Stepwise mutation of a minibinder against a Cronobacter fimbrial-type adhesion domain-containing protein

Target sequence: MHRPFSCTVSLSRPAVDLKTQAIGRIPKVATSPINTTSSVLVVASITGAGCKDYTNIKNYYARTAIQFSGVADSNDSTVLANTASDDTAAKGIAVGLYTIEGVRFKINRNIPLSDGQFPFFIGMVKVNDTPTTGKVQSSLTVSVEHL

Starting binder, 94 residues: QSSGRSRTPTIRASASLSDEDEDEDEDEDEEEETLILEAAGISKEAAKRIGKRIAAYLRRSMKKKGYLSAGLKSLTLKGGKYVWEFVLTKRKVQ

The site had two parts. The binder's first strand paired with the target's backbone along Val16–Leu18 and Gly134–Leu140, placing side chains against hydrophobic target residues such as Ile122 and Met124. The binder's second strand and first helix covered a surface formed by target Leu41, Val43, Ile100, Pro119 and Phe121. All structures and binding outcomes described here were computed, and none was measured.

Step 1. In the R5H, I42L, R53K variant, the predicted interaction with the target was weakened. Binder helix residue 53 kept its contact with target Ile100 but lost its salt bridge to Glu101, perhaps because lysine has a shorter reach. In the binder's loops, Leu42 still met target Val43 and position 5 remained peripheral. The starting design stayed the running best.

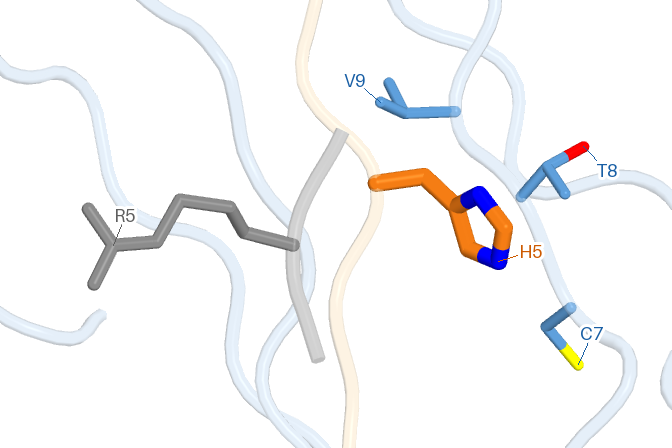
R5H near target Cys7, Thr8 and Val9, with the old binder overlaid on the new pose; close-ups show old side chains in gray, new ones in orange and target residues in blue. Only one of the repeated predictions is pictured each time, with dashes for its possible hydrogen bonds; a bond that most other predictions lack is treated as absent in the text.

Step 2. R12E with L37I was flagged for a possible large loss of affinity. Both binder strand positions kept their contacts, Glu12 with the backbone of target Val16 and Ile37 with target Leu41 and Phe121, so these did not explain the result. Charge reversal near target Asp17 may have contributed. Neither mutation was retained.

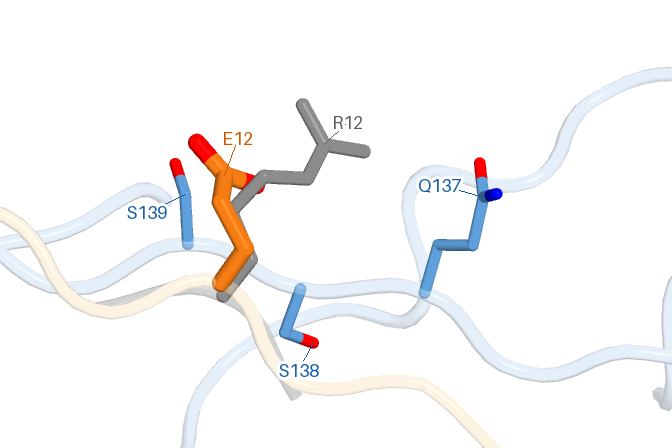
R12E beside target Gln137, Ser138 and Ser139.

Step 3. The E26K, Y57A variant was judged inconsequential for predicted binding. Binder loop residue 26 lost its salt bridge to target Arg25, while helix residue 57 gave up target Ile34, Thr36 and Gly102, keeping only Glu101. Both the ion pair and the aromatic ring therefore appeared dispensable in this design. The running best was unchanged.

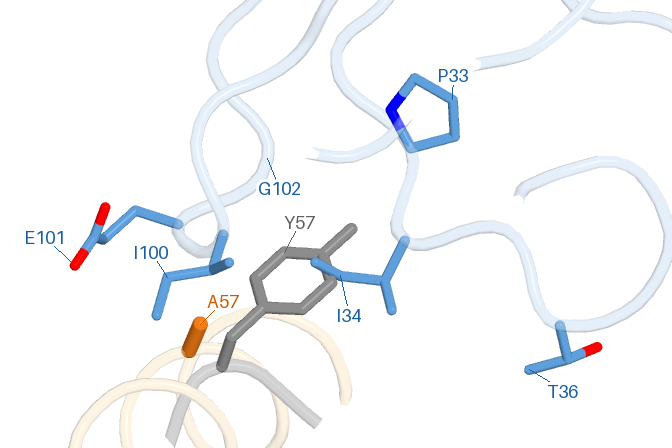
Y57A among target Ile34, Thr36, Glu101 and Gly102.

Step 4. The affinity of the T10A, I11L, E38R variant probably stayed level with the running best. On the binder's first strand, Leu11 kept the backbone bond to target Leu140 and traded target Ile122 for Pro14, Ala15 and Val42, suggesting room for either aliphatic shape. Binder positions 10 and 38 only grazed the target before and after. None was carried forward.

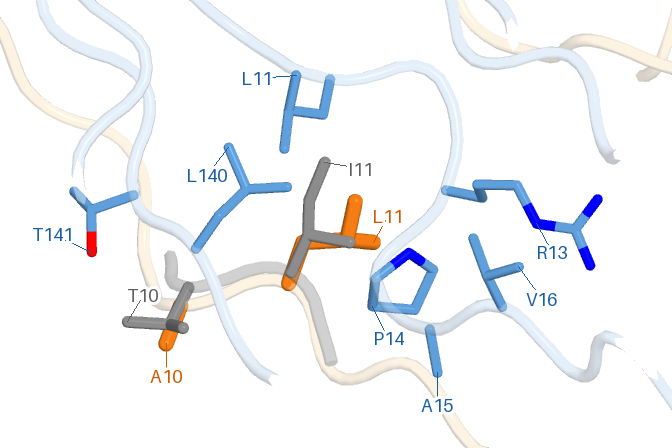
I11L and T10A near target Leu11, Pro14, Val16, Leu140 and Thr141.

Step 5. With R5N and L37Y in place, predicted binding rose. On the binder's second strand, Tyr37 preserved leucine's contacts with target Leu41 and Phe121 and added a hydrogen bond to the Thr36 backbone. The binder's helix also gained contacts, Ile54 with target Leu41 and Phe121, and Leu58 with target Thr36. Binder Asn5 remained peripheral, making tyrosine the likelier contributor, although it was not tested alone. This variant became the running best.

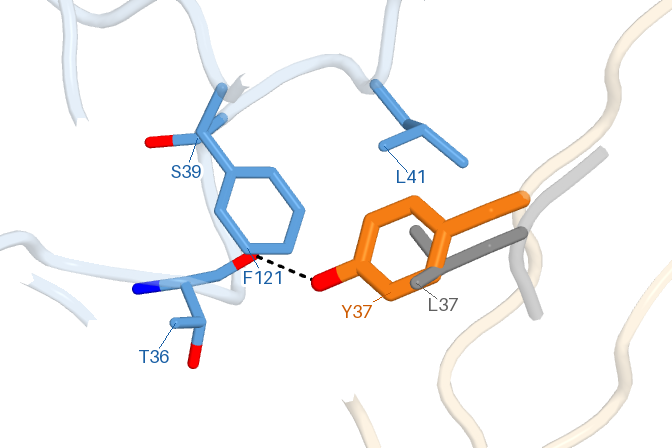
L37Y among target Thr36, Ser39, Leu41 and Phe121.

Step 6. In the R7Q, A40P variant, the modelled interaction was greatly weakened. Binder Gln7, in a loop, kept its backbone bond to target Val142 and added contacts with Val9 and Ser10. Binder Pro40 pressed against target Ser12, which alanine had only skimmed, and binder Ile11 lost target Val16. Proline's rigid ring may have strained this loop. Both mutations were discarded.

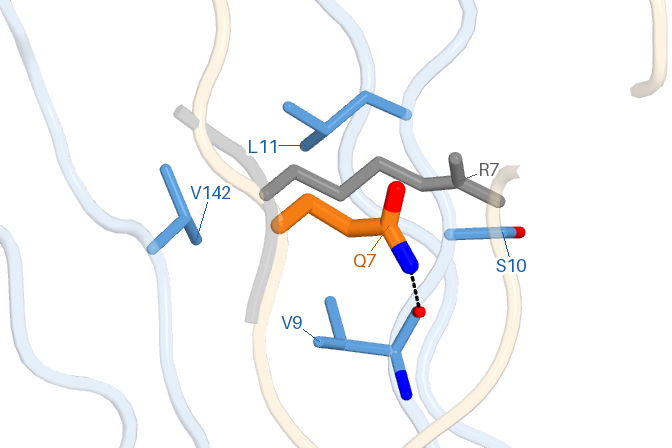
R7Q beside target Val9, Ser10, Leu11 and Val142.

Step 7. T8Y, S16Q and I42D together were flagged for a possible steep drop in affinity. Binder Asp42 left target Val43 for Gln117, plausibly because a carboxylate suits a nonpolar surface poorly. In the binder's first strand, Gln16 shifted a backbone bond from target Ile23 to Lys19, and loop residue 8 exchanged a hydrogen bond to target Thr141 for contact with Ser143. The running best stood.

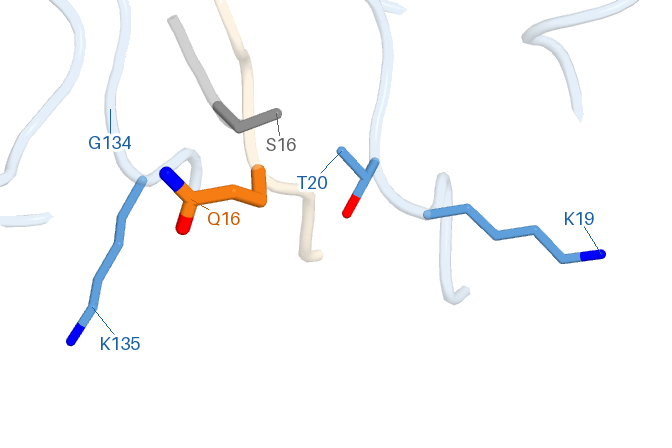
S16Q near target Lys19, Thr20, Gly134 and Lys135, with the old binder overlaid on the new pose.

Step 8. The E38Q, A39S, I50L variant was predicted to be strongly detrimental. In the binder's helix, Leu50 kept target Pro119 but lost Val43, and Ile54 lost target Leu41 and Phe121. Binder Ser39 brought a polar group against target Val43, while binder Gln38 stayed marginal. The helix seemed to sit less snugly on the hydrophobic surface, and the variant was dropped.

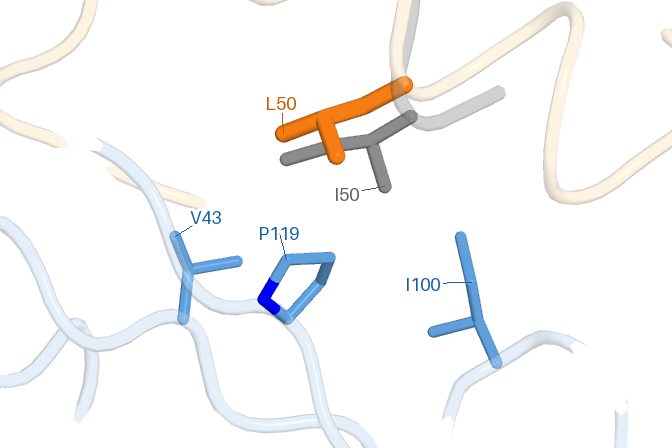
I50L among target Val43, Ile100 and Pro119.

Step 9. The affinity of the S6K, R12L, Y37H variant probably matched that of the running best. Binder His37 still lay against target Leu41 and Phe121 but lacked the bond to Thr36, suggesting that a ring could serve without that bond. Binder Leu12 kept its backbone pairing and added target Gln137, while loop residue Lys6 reached target Thr141 and Ser143. Nothing was carried forward.

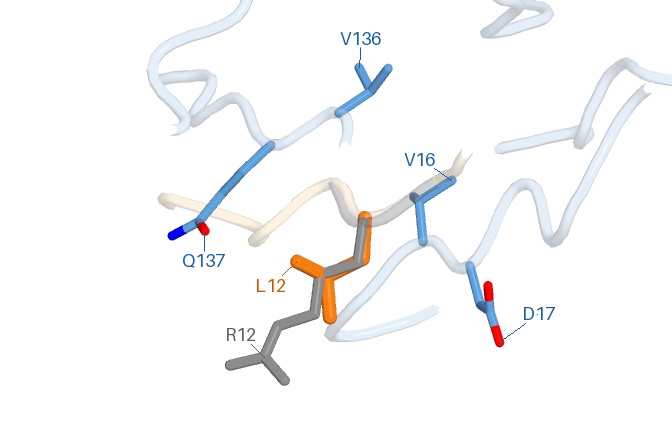
R12L beside target Val16, Asp17, Val136 and Gln137.

Step 10. With E38R and A40S in place, predicted binding fell sharply. Binder Ser40 formed a hydrogen bond to the backbone of target Ser12, but three binder contacts disappeared: Ile11 with target Val16, Ile54 with target Leu41, and Leu58 with target Thr36. E38R, again marginal, had been tolerated in step 4, so suspicion fell on position 40, although the backgrounds differed. Neither was kept.

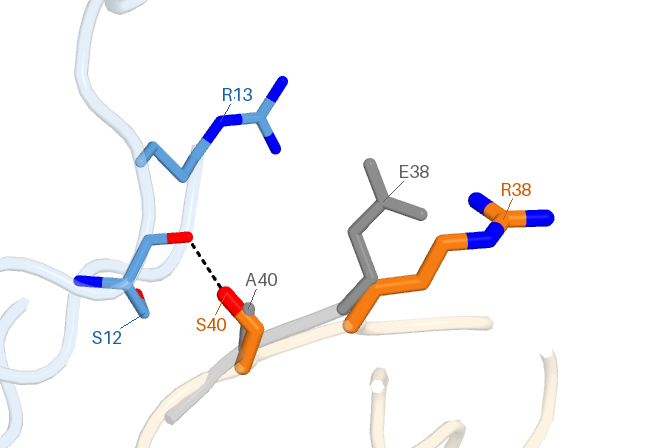
A40S and E38R near target Ser12 and Arg13.

Step 11. In the Q1M, L35H, I50K variant, the predicted interaction was severely weakened. No reliable binding arrangement emerged, so new contacts could not be assigned. Binder Gln1 had made no stable contact, whereas Leu35 had rested on target Thr37 and Ile50 on target Val43 and Pro119. A charge on that nonpolar patch was a plausible cause. The running best was unchanged.

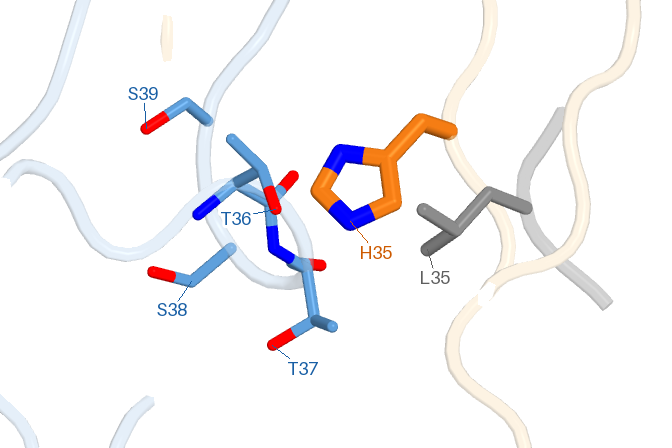
L35H near target Thr36, Thr37 and Ser39, with the variant overlaid on the earlier design's pose.

Step 12. A13I, S14R and K48E together were flagged for a possible affinity gain. In the binder's first strand, Ala13 had contacted target Leu18 and Met124, whereas Ile13 reached Val95, Ile122 and Ser138, and its backbone partner moved from Val136 to Ser138. Binder Arg14 replaced a hydrogen bond to target Thr20 with backbone bonds to Val16 and Leu18 and a salt bridge to Asp17. Binder helix position 48 made no lasting contact either way. Fuller hydrophobic packing, charge pairing and the shifted strand could each have helped. This variant became the running best.

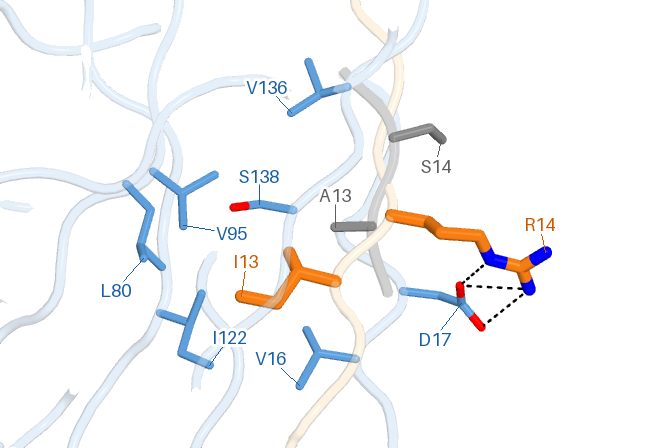
A13I and S14R among target Asp17, Val95, Ile122 and Ser138, with the old binder overlaid on the new pose.

Step 13. The G4A, T8H variant was judged neutral for predicted binding. In the binder's N-terminal loop, position 4 lost its faint contact with target Val9 and Leu11, and His8 settled against target Ser143. These peripheral changes apparently mattered little and were not retained.

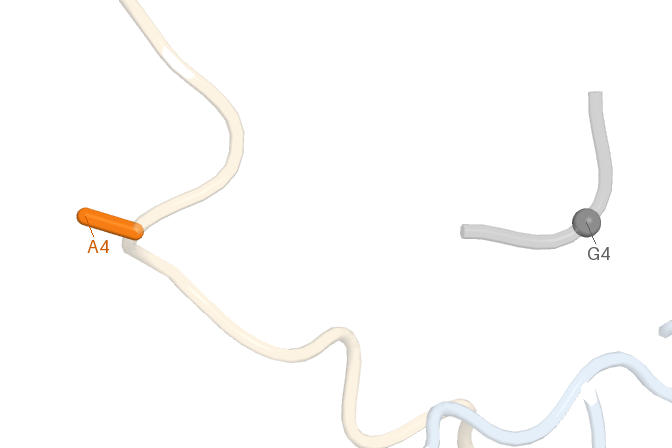
G4A, with the old binder overlaid on the new pose and no target residue close enough to be drawn.

Step 14. The affinity of the G4A, S18K variant probably remained level with the running best. Binder Ala4 again lay clear of the target. Binder Lys18, just past the first strand, kept serine's backbone bonds to target Gln21 and Ile23 and added packing on Thr20 and Gln21, to no evident benefit. The running best stood.

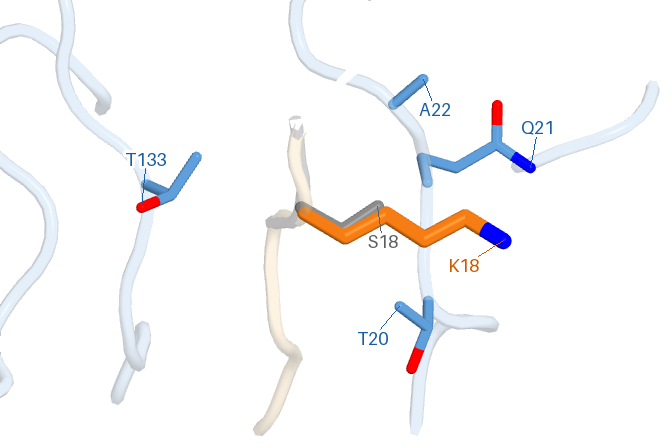
S18K beside target Thr20, Gln21, Ala22 and Thr133.

Step 15. With T8H, S18K and G41N in place, predicted binding stayed level. Binder His8 again met target Ser143, and binder Lys18 kept its backbone bonds. Binder loop residue Asn41 bonded to the backbone of target Leu11, while binder Ile11 lost target Arg13 and Pro14, possibly an even exchange. None was carried forward.

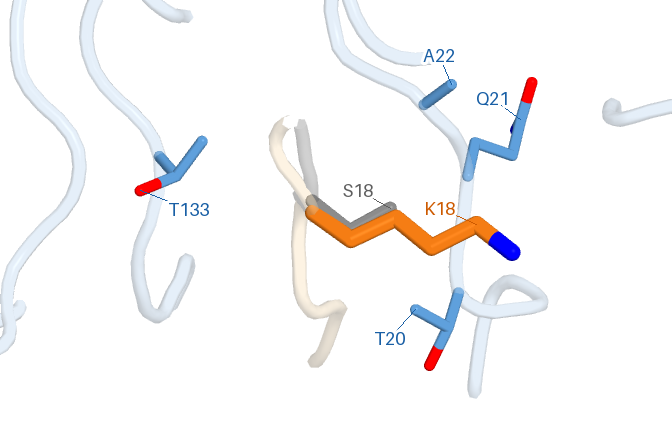
S18K near target Thr20, Gln21, Ala22 and Thr133 in the triple variant.

Step 16. In the A39R, L58I variant, the modelled interaction was much weaker. The complex could not be placed with confidence. Binder Ala39, on the second strand, had sat against target Val43, where a long, charged arginine probably did not fit. Branching at binder helix position 58 may also have disturbed its contact with target Thr36. Both mutations were discarded.

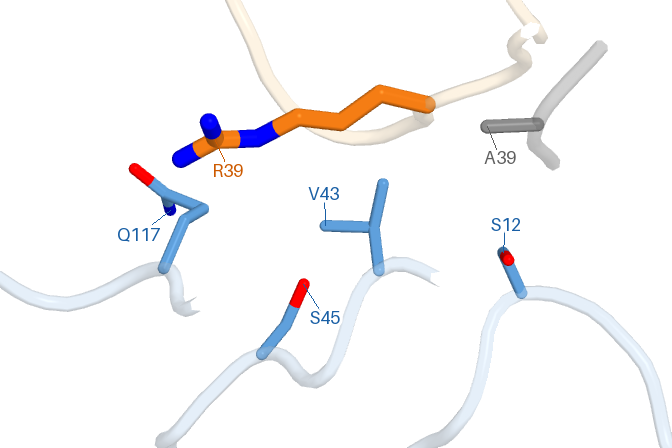
A39R near target Ser12, Val43, Ser45 and Gln117, with the variant overlaid on the earlier design's pose.

Step 17. A15L, S18F and Y37N together were flagged for a possible large affinity loss. Binder Asn37 bonded to the backbone of target Leu41 but lost Phe121 and Thr36. Binder Phe18 lay on target Thr20 without the backbone bonds to Gln21 and Ile23. Binder Leu15 added packing on target Val136 but may have crowded the strand, since neighbouring Ser16 lost its bond to target Gln21. The variant was dropped.

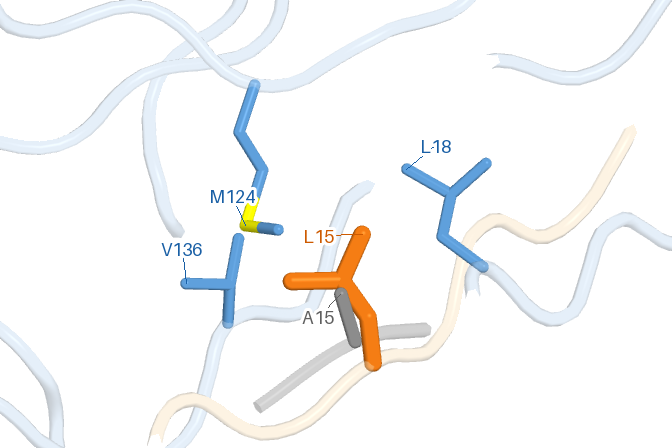
A15L among target Leu18, Met124 and Val136.

The best design overall came from step 12 and carried R5N, A13I, S14R, L37Y and K48E. It was predicted to bind better than the starting design, with a confidently modelled interface.

Final sequence: QSSGNSRTPTIRIRASLSDEDEDEDEDEDEEEETLIYEAAGISKEAAERIGKRIAAYLRRSMKKKGYLSAGLKSLTLKGGKYVWEFVLTKRKVQ

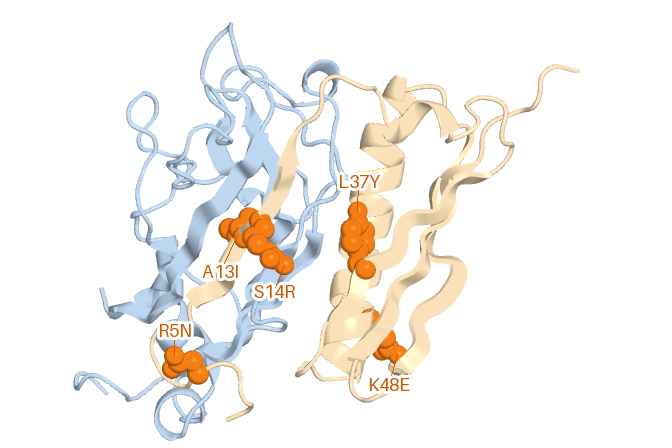
The final complex, with the target in pale blue, the binder in pale orange and side chains that differ from the start as orange spheres.

The predictions favored a binder strand paired with the target's backbone on both sides, with aliphatic side chains at binder positions 11, 13 and 17, alanine at 15, and arginine at 14 facing target Asp17. Over target Leu41, Val43, Pro119 and Phe121, they favored a ring such as tyrosine at binder position 37, isoleucine at 42, 50 and 54, and alanine at 39 and 40, with binder Arg53 reaching target Glu101. Because mutations came in groups, these assignments remained inferences. The predictions disfavored charged or polar groups against target Val43, an acid at binder position 12, replacement of binder Ala40, and loss of backbone pairing around binder positions 16 to 18.